# Side-chain changes in an antibody Fv against a CRM domain-containing protein

The target was the CRM domain-containing protein from Cycloclasticus sp. symbiont of Bathymodiolus heckerae.

Target sequence: MPLLQKQLKNLRKLAHHQKVIVIVGQHGLTDSVMFEIDNALEIHELLKVRISAGDKTDRNQVIDNIAQQTQSEIVQRIGHIAVFYRQGENNKFST

Starting Fv, numbered sequentially along each chain: VH: QVQLVQSGAEVKKPGSSVKVSCKASGGTFSKDIIIWVRQAPGQGLEWMGRIGVLYGTTNYAQKFQGRVTITADKSTTTAYMELSSLRSEDTAVYYCARLVNPYNQKRSEDWGQGTLVTVSS VL: DIQMTQSPSTLSASVGDRVTITCRASQSIYKRLAWYQQKPGKAPKLLIYKASRLQSGVPSRFSGSGSGTEFTLTISSLQPDDFATYYCQQLYSMTLTFGQGTKLEIK

The predicted pose of the binder on its target:
Amino acid sequence: MPLLQKQLKNLRKLAHHQKVIVIVGQHGLTDSVMFEIDNALEIHELLKVRISAGDKTDRNQVIDNIAQQTQSEIVQRIGHIAVFYRQGENNKFST
Amino acid sequence: QVQLVQSGAEVKKPGSSVKVSCKASGGTFSKDIIIWVRQAPGQGLEWMGRIGVLYGTTNYAQKFQGRVTITADKSTTTAYMELSSLRSEDTAVYYCARLVNPYNQKRSEDWGQGTLVTVSS
Amino acid sequence: DIQMTQSPSTLSASVGDRVTITCRASQSIYKRLAWYQQKPGKAPKLLIYKASRLQSGVPSRFSGSGSGTEFTLTISSLQPDDFATYYCQQLYSMTLTFGQGTKLEIK
């Protein structure tokens, strides 16, 4: 279910103070990285990821693939940073 | 609905190898993780290893490292498990299973019917 | 590998009883745990995933709870169809290990 604009605005504000938790390195998406991202989304619900390699087109494809495979929402993408949201059992952000 | 159909029972001699197939039908194979699990007579479930079909990477249980090889063929939607240097202790039913939504709501929802491998002198 | 330890190994109970089976992980797996039922000669059947979510088609007398390192499967009122062996599995790491099993027998 897509997020409302008000929900996205609030999550972007909260994301500003989040640390990068996961880095997608030169090898791109792997099963290992995908397991790490999924587990981090479940724990933190709002997740900042750095995508280190590729041009803008490559990075956007990686970001889209992450969202699709984890069933998460893309909150923000700026440069080499993407922020994802997936509501977990704890509903930490009450969206 | 997704079905996993495994190859038939086999009788093997110690020191030989066995290769069990697991054909998926009725669903998406290319984004799945396929796991292999065995069960010796009267014993519990023992995870052997997995393959992520999309990224092609494998992980094996430490116990089987060096003896097991798991592969997948996207064109035939078939996964394979090969166990080498067979011993009598390898007599078991071997199952494949599909890990559904592997990066969201992980669970082993679909199971093959099992393949009995008997290792006898 | 993350070790999964179930208790008890064998449990005797009667139709209508409430039973609880426990599973402990050697490290936190958060809620990345599934429960399976297996009958002789059959492949395992998924009951519960993510520690507490009931799989479609599974009767509501089955429930799961827990997080971190300790988990329970509860059957609120045993039916004849429930006598089987039950397994937990962690799905937090890529080394997707099982508990050793709990055999539920008729008393």
């Amino acid at each position: 279910m897509p997020l409302l604009q008000k929900q996205l605005k609030n999550l972007r504000k909260l994301a500003h103070h989040q640390k990068v938790i996961v880095i997608v390195g030169q090898h791109g998406l792997t099963d290992s990285v995908m397991f790490e991202i999924d587990n981090a989304l479940e724990i933190h619900e709002l997740l900042k990821v750095r995508i280190s390699a590729g041009d803008k087109t490559d990075r956007n494809q990686v970001i889209d693939n992450i969202a699709q495979q984890t069933q998460s929402e893309i909150v923000q993408r700026i440069g080499h940073i993407a922020v994802f949201y997936r509501q977990g059992e704890n509903n930490k952000f009450s969206t | 609905q997704v079905q996993l159909v495994q190859s038939g029972a086999e009788v093997k001699k110690p020191g030989s190898s066995v290769k069990v197939s697991c054909k998926a039908s009725g669903g998406t194979f290319s984004k799945d993780i396929i796991i292999w699990v065995r069960q010796a007579p009267g014993q519990g479930l023992e995870w052997m290893g997995r393959i992520g079909v999309l990224y092609g990477t494998t992980n094996y249980a430490q116990k089987f490292q060096g003896r097991v090889t798991i592969t997948a063929d996207k064109s035939t939607t078939t996964a394979y498990m090969e166990l080498s240097s067979l011993r009598s202790e390898d007599t078991a039913v071997y199952y494949c299973a599909r890990l559904v939504n592997p990066y969201n709501q992980k669970r082993s929802e679909d199971w093959g019917q099992g393949t009995l491998v008997t290792v006898s002198s | 590998d993350i070790q999964m330890t179930q208790s008890p190994s064998t449990l005797s109970a009667s139709v209508g009883d409430r039973v609880t089976i426990t599973c402990r992980a050697s490290q936190s797996i958060y809620k990345r745990l599934a429960w399976y039922q297996q009958k002789p000669g059959k492949a395992p059947k998924l009951l519960i995933y993510k520690a507490s979510r009931l799989q479609s088609g599974v009767p509501s007398r089955f429930s799961g709870s827990g997080s971190g390192t300790e988990f329970t499967l509860t059957i609120s009122s045993l039916q004849p169809d429930d006598f089987a062996t039950y397994y937990c599995q962690q799905l937090y790491s890529m080394t997707l290990t099982f508990g050793q099993g709990t055999k539920l027998e008729i008393k």

All structures and binding changes described here were predicted by computer, not measured.

## 1. Light-chain p.Tyr92His

When light-chain p.Tyr92His was applied to the starting design, predicted binding went down sharply. Tyr92, in CDR-L3, had rested against target Asn39 and hydrogen-bonded to it through the backbone. The smaller, more polar histidine may have supported that contact poorly, but the mutant could not be placed reliably on the target. The starting design remained the current lead.

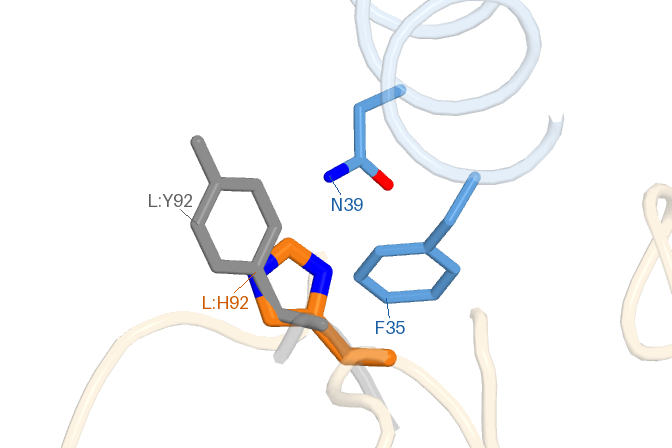
Light-chain p.Tyr92His near target Phe35 and Asn39, with the old side chain in gray, the new one in orange and target residues in blue. Only one of the repeated predictions is pictured each time, with dashes for its possible hydrogen bonds; some don't hold up in repeat predictions, and the text doesn't count them.

## 2. Heavy-chain p.Arg50Val / light-chain p.Tyr92Asp

The heavy-chain p.Arg50Val / light-chain p.Tyr92Asp form was predicted to grip the target far less tightly. Valine could not keep the salt bridge from CDR-H2 to target Asp31, and aspartate replaced the ring beside target Asn39 with a negative charge near an acidic helix. No dependable binding arrangement emerged, so neither change could be singled out. Both were dropped.

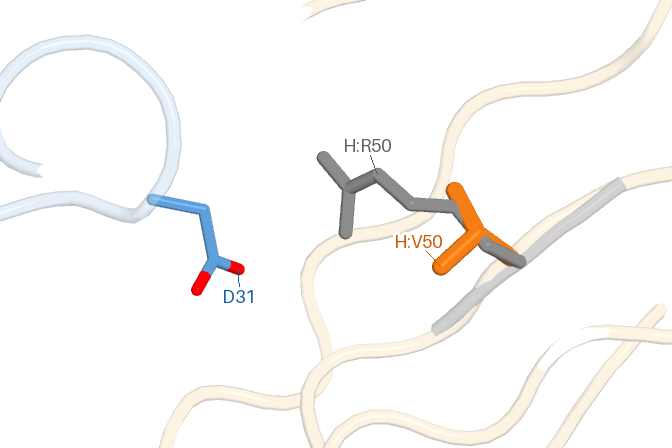
Heavy-chain p.Arg50Val beside target Asp31, with the mutant laid onto the earlier design's pose.

## 3. Heavy-chain p.Asn104Gly

When it came to heavy-chain p.Asn104Gly, modelled binding got better. Asn104, in CDR-H3, had leaned on target Thr70 and Gln71, whereas glycine formed a backbone-to-backbone hydrogen bond with target Gln69. Heavy-chain Gln105 and Lys106 gained backbone hydrogen bonds to target Gln71, and light-chain Lys50 settled against target Glu42. Glycine, flexible and without a side chain, probably let the loop's backbone approach more closely. This mutant became the current lead.

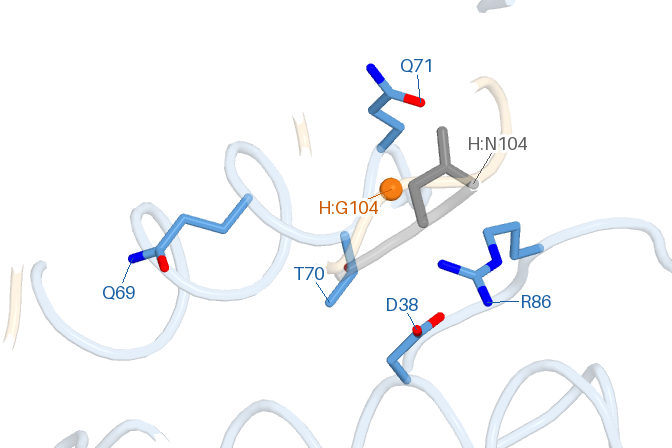
Heavy-chain p.Asn104Gly with target Asp38, Gln69, Thr70, Gln71 and Arg86.

## 4. Heavy-chain p.Gly104Ser / light-chain p.Arg32Thr

Heavy-chain p.Gly104Ser / light-chain p.Arg32Thr pushed predicted binding steeply downward. Arg32, in CDR-L1, had made a salt bridge with target Asp38 and a hydrogen bond with Asn39, and threonine lacked its charge and reach. Serine may also have hindered the approach of CDR-H3 to target Gln69. The modelled complex was too uncertain to confirm either explanation, and the lead stood.

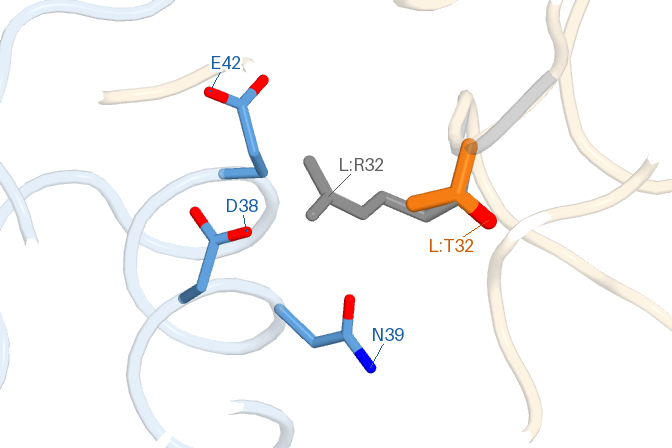
Light-chain p.Arg32Thr near target Asp38, Asn39 and Glu42, with the mutant superimposed on the earlier pose.

## 5. Heavy-chain p.Ile33Tyr/p.Thr57Tyr

With heavy-chain p.Ile33Tyr/p.Thr57Tyr in the binder, expected affinity fell greatly. Ile33, in CDR-H1, had touched target Phe35, while Thr57, in CDR-H2, had hydrogen-bonded to target Asp31 through both backbone and side chain. The bulky tyrosines may have crowded these close contacts, although no trustworthy pose was available to show it. Neither was retained.

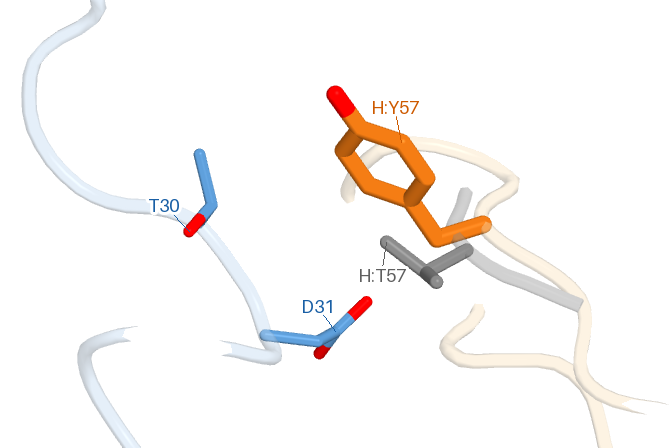
Heavy-chain p.Thr57Tyr near target Thr30 and Asp31, with the mutant overlaid on the earlier pose.

## 6. Heavy-chain p.Gly104Ile / light-chain p.Tyr30Ala

In the computational screen, heavy-chain p.Gly104Ile / light-chain p.Tyr30Ala was predicted to weaken binding substantially. Isoleucine lay against target Gln71 in place of glycine's bond to Gln69. The neighbouring backbone bonds to target Gln71 vanished, as did contact between heavy-chain Tyr55 and target Met34. In CDR-L1, alanine gave up the tyrosine's packing against target Ile43. Either change could have contributed, and the lead was kept.

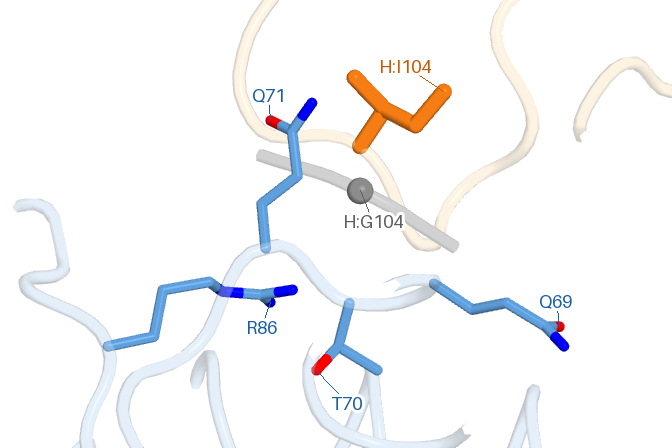
Heavy-chain p.Gly104Ile with target Gln69, Thr70, Gln71 and Arg86.

## 7. Light-chain p.Lys31Arg

When light-chain p.Lys31Arg was applied, computed binding stayed about flat. Lys31, in CDR-L1, had formed a salt bridge with Glu89 in a target loop. Arginine instead lay along Glu89 and hydrogen-bonded to target Asn90, while light-chain Arg32 gained contact with target Glu42. The exchange preserved the positive charge and appeared to trade contacts of similar value. The lead did not change.

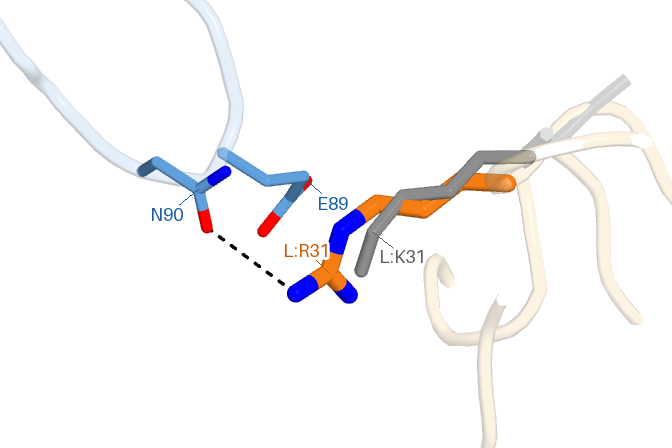
Light-chain p.Lys31Arg with target Glu89 and Asn90.

## 8. Heavy-chain p.Thr57Ser / light-chain p.Lys31Arg

The heavy-chain p.Thr57Ser / light-chain p.Lys31Arg form gripped the target more tightly in the prediction. Serine, which retains threonine's hydroxyl without its methyl group, kept the same contacts with target Asp31. Arg31 rested against target Glu89 without the former salt bridge, and heavy-chain Gln105 gained a hydrogen bond to target Arg86. Since the arginine alone had been neutral, the gain probably came from serine or the pairing, though serine's own contacts did not explain it. Both changes entered the current lead.

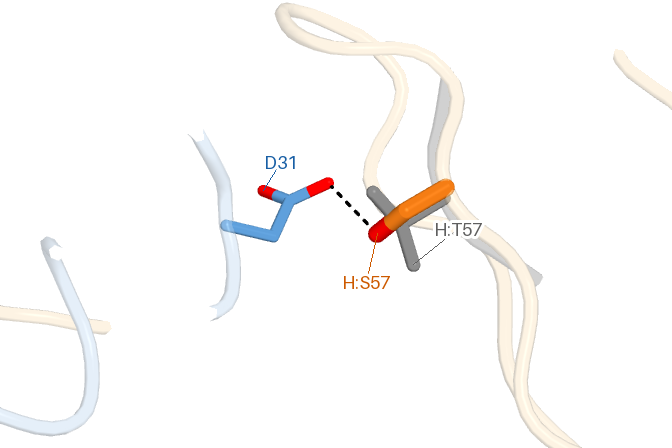
Heavy-chain p.Thr57Ser beside target Asp31.

## 9. Light-chain p.Tyr92Gln/p.Met94Ser

As for light-chain p.Tyr92Gln/p.Met94Ser, modelled binding got much worse. Glutamine only grazed target Asn39, where tyrosine had packed and bonded. Met94 had covered target Asp31, Ser32 and Phe35, but serine found no lasting contact. Light-chain Arg32 also lost its bond to target Asn39. Smaller polar residues in CDR-L3 seemed unable to cover this helix face, and the pair was discarded.

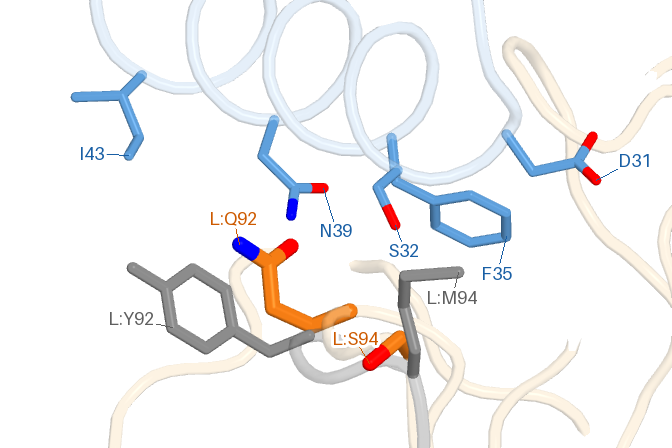
Light-chain p.Tyr92Gln/p.Met94Ser with target Asp31, Ser32, Phe35, Asn39 and Ile43.

## 10. Heavy-chain p.Tyr55Ala/p.Tyr103Thr

Heavy-chain p.Tyr55Ala/p.Tyr103Thr drove predicted binding far downward. Tyr55, in CDR-H2, had spanned target Leu29, Thr30, Asp31 and Met34 and hydrogen-bonded to Gln69. Tyr103, in CDR-H3, had covered target Met34, Phe35 and Asp38 and bonded to Asp31 and Arg86. The binder shifted, leaving Ala55 brushing target Gln61, Asn65 and Gln68, and Thr103 against target Gln87 and Gly88. This suggested that one or both rings anchored the pose, and the lead kept them.

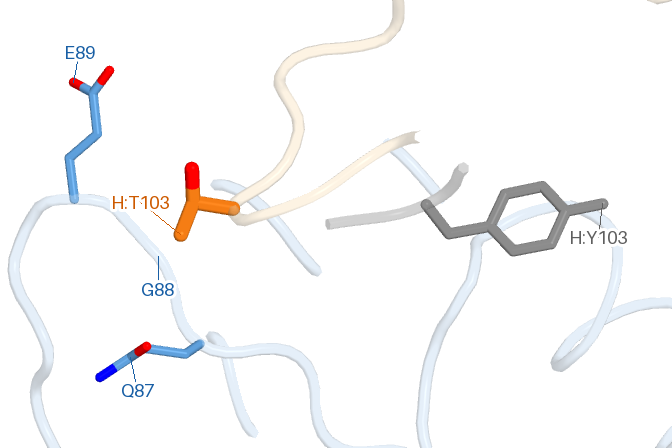
Heavy-chain p.Tyr103Thr near target Gln87, Gly88 and Glu89, with the old binder laid onto the new pose.

## 11. Heavy-chain p.Lys106Trp

Once the binder carried heavy-chain p.Lys106Trp, its computed affinity fell markedly. Lys106, in CDR-H3, had bonded to target Gln71 through its backbone. Tryptophan hydrogen-bonded to target Asp38 and pressed against it and Gln69, Thr70 and Gln71, but the binder adopted a different pose. The large ring probably gained these contacts at the expense of the overall fit, and it was not carried forward.

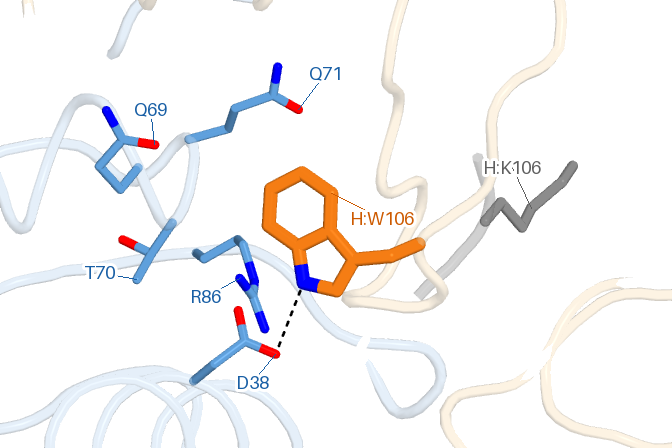
Heavy-chain p.Lys106Trp with target Asp38, Gln69, Thr70, Gln71 and Arg86, the old binder superimposed on the new pose.

## 12. Heavy-chain p.Tyr55Thr

In the screen, heavy-chain p.Tyr55Thr was predicted to weaken binding greatly. Threonine touched and hydrogen-bonded to target Asp31 but lacked tyrosine's contacts with Leu29, Thr30, Met34 and Gln69. Heavy-chain Ser57 and Gly104 also lost their bonds to target Asp31 and Gln69, respectively. This single change implied that the ring supported neighbouring contacts as well as its own, and Tyr55 stayed.

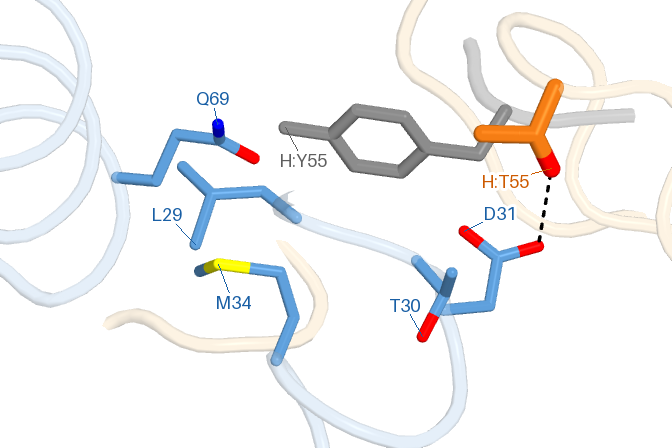
Heavy-chain p.Tyr55Thr with target Leu29, Thr30, Asp31, Met34 and Gln69.

## 13. Heavy-chain p.Gly104Asn / light-chain p.Tyr92Phe

When heavy-chain p.Gly104Asn / light-chain p.Tyr92Phe was applied, predicted binding went down. Phenylalanine preserved tyrosine's contacts with target Asn39. Asparagine returned to target Thr70 and Gln71, and CDR-H3 lost hydrogen bonds to target Gln69, Gln71 and Arg86. Together with mutant 3, this pointed to the asparagine, although phenylalanine was never tested alone. The lead was unchanged.

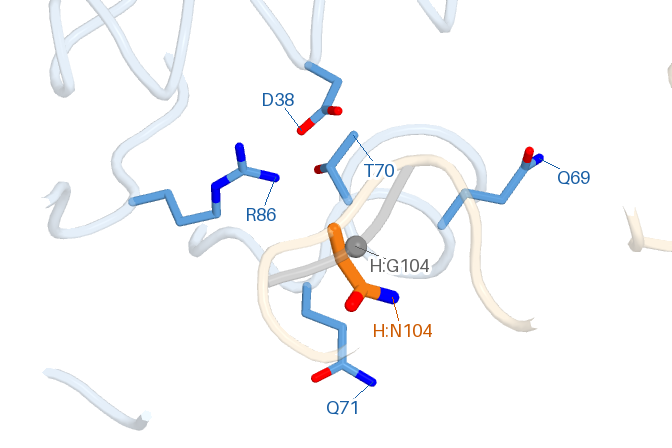
Heavy-chain p.Gly104Asn with target Asp38, Gln69, Thr70, Gln71 and Arg86.

## 14. Light-chain p.Leu91Asp

The light-chain p.Leu91Asp form was modelled as gripping the target more tightly. At this CDR-L3 position, leucine and aspartate alike only skimmed target Phe35. Light-chain Arg32 no longer sat close to the like-charged target Arg86, but heavy-chain Arg50 lost its salt bridge to target Asp31, and heavy-chain Gln105 its bond to Arg86. Reduced repulsion may have helped, though the direct contacts did not explain the gain. This mutant became the current lead.

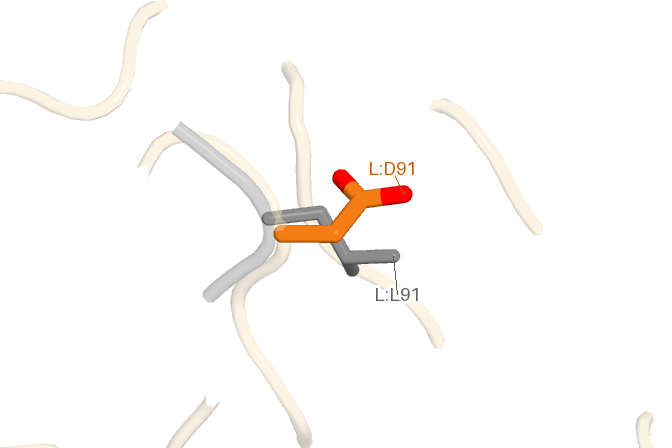
Light-chain p.Leu91Asp, with no target residue near enough to be drawn.

## 15. Light-chain p.Arg32Gly

In the case of light-chain p.Arg32Gly, computed binding got far worse. Glycine replaced neither the salt bridge to target Asp38 nor the hydrogen bond to Asn39, and the binder moved on the target. The long, positive side chain apparently helped hold CDR-L1 against the acidic helix, and the lead retained it.

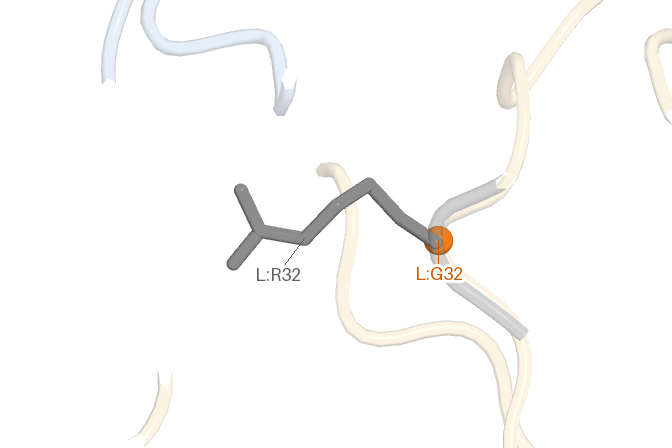
Light-chain p.Arg32Gly, with the old binder overlaid on the new pose and no target residue near enough to be drawn.

## 16. Light-chain p.Tyr30Glu/p.Arg32Lys

Light-chain p.Tyr30Glu/p.Arg32Lys pushed expected binding strongly downward. Glutamate lost the ring's contact with target Ile43, while lysine kept the salt bridge to target Asp38 but not the bond to Asn39. Backbone bonds from heavy-chain Gly104 and light-chain Tyr92 also disappeared. Arginine's branched tip may have served two partners better than lysine could, but the two changes were not separated. Neither was kept.

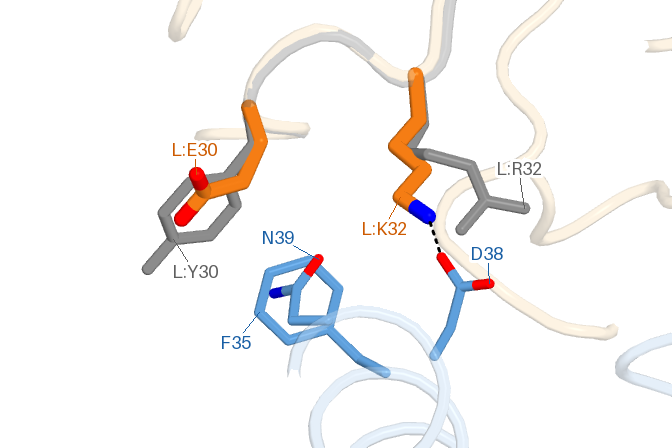
Light-chain p.Tyr30Glu/p.Arg32Lys near target Phe35, Asp38 and Asn39, with the old binder laid onto the new pose.

## The final design and the target's preferences

Mutant 14 was the best design overall, with far better predicted binding than the start. It carried heavy-chain p.Thr57Ser/p.Asn104Gly and light-chain p.Lys31Arg/p.Leu91Asp.

Final Fv: VH: QVQLVQSGAEVKKPGSSVKVSCKASGGTFSKDIIIWVRQAPGQGLEWMGRIGVLYGSTNYAQKFQGRVTITADKSTTTAYMELSSLRSEDTAVYYCARLVNPYGQKRSEDWGQGTLVTVSS VL: DIQMTQSPSTLSASVGDRVTITCRASQSIYRRLAWYQQKPGKAPKLLIYKASRLQSGVPSRFSGSGSGTEFTLTISSLQPDDFATYYCQQDYSMTLTFGQGTKLEIK

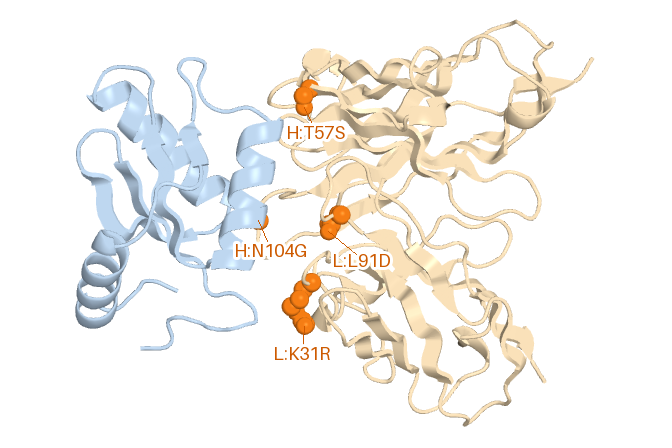
The final complex, with the target in pale blue, the binder in pale orange and side chains that differ from the start as orange spheres.

The predictions favored broad packing over the target helix bearing Met34, Phe35 and Ile43. The evidence was clearest for tyrosine at heavy-chain 55 and light-chain 92, while heavy-chain Tyr103 and light-chain Tyr30 and Met94 were changed only in pairs. They also favored arginine at light-chain 32, facing target Asp38 and Asn39. Positive residues at light-chain 31, 50 and 53 met target Glu42 and Glu89, although their charges were never removed.

Small residues were preferred where the binder's backbone met the target: glycine at heavy-chain 104, beside target Gln69, and probably serine at heavy-chain 57, beside target Asp31. Aspartate at light-chain 91 seemed to help indirectly. The predictions argued against adding bulk at heavy-chain 57, 104 or 106, exchanging the interface tyrosines for small or polar residues, and removing light-chain Arg32.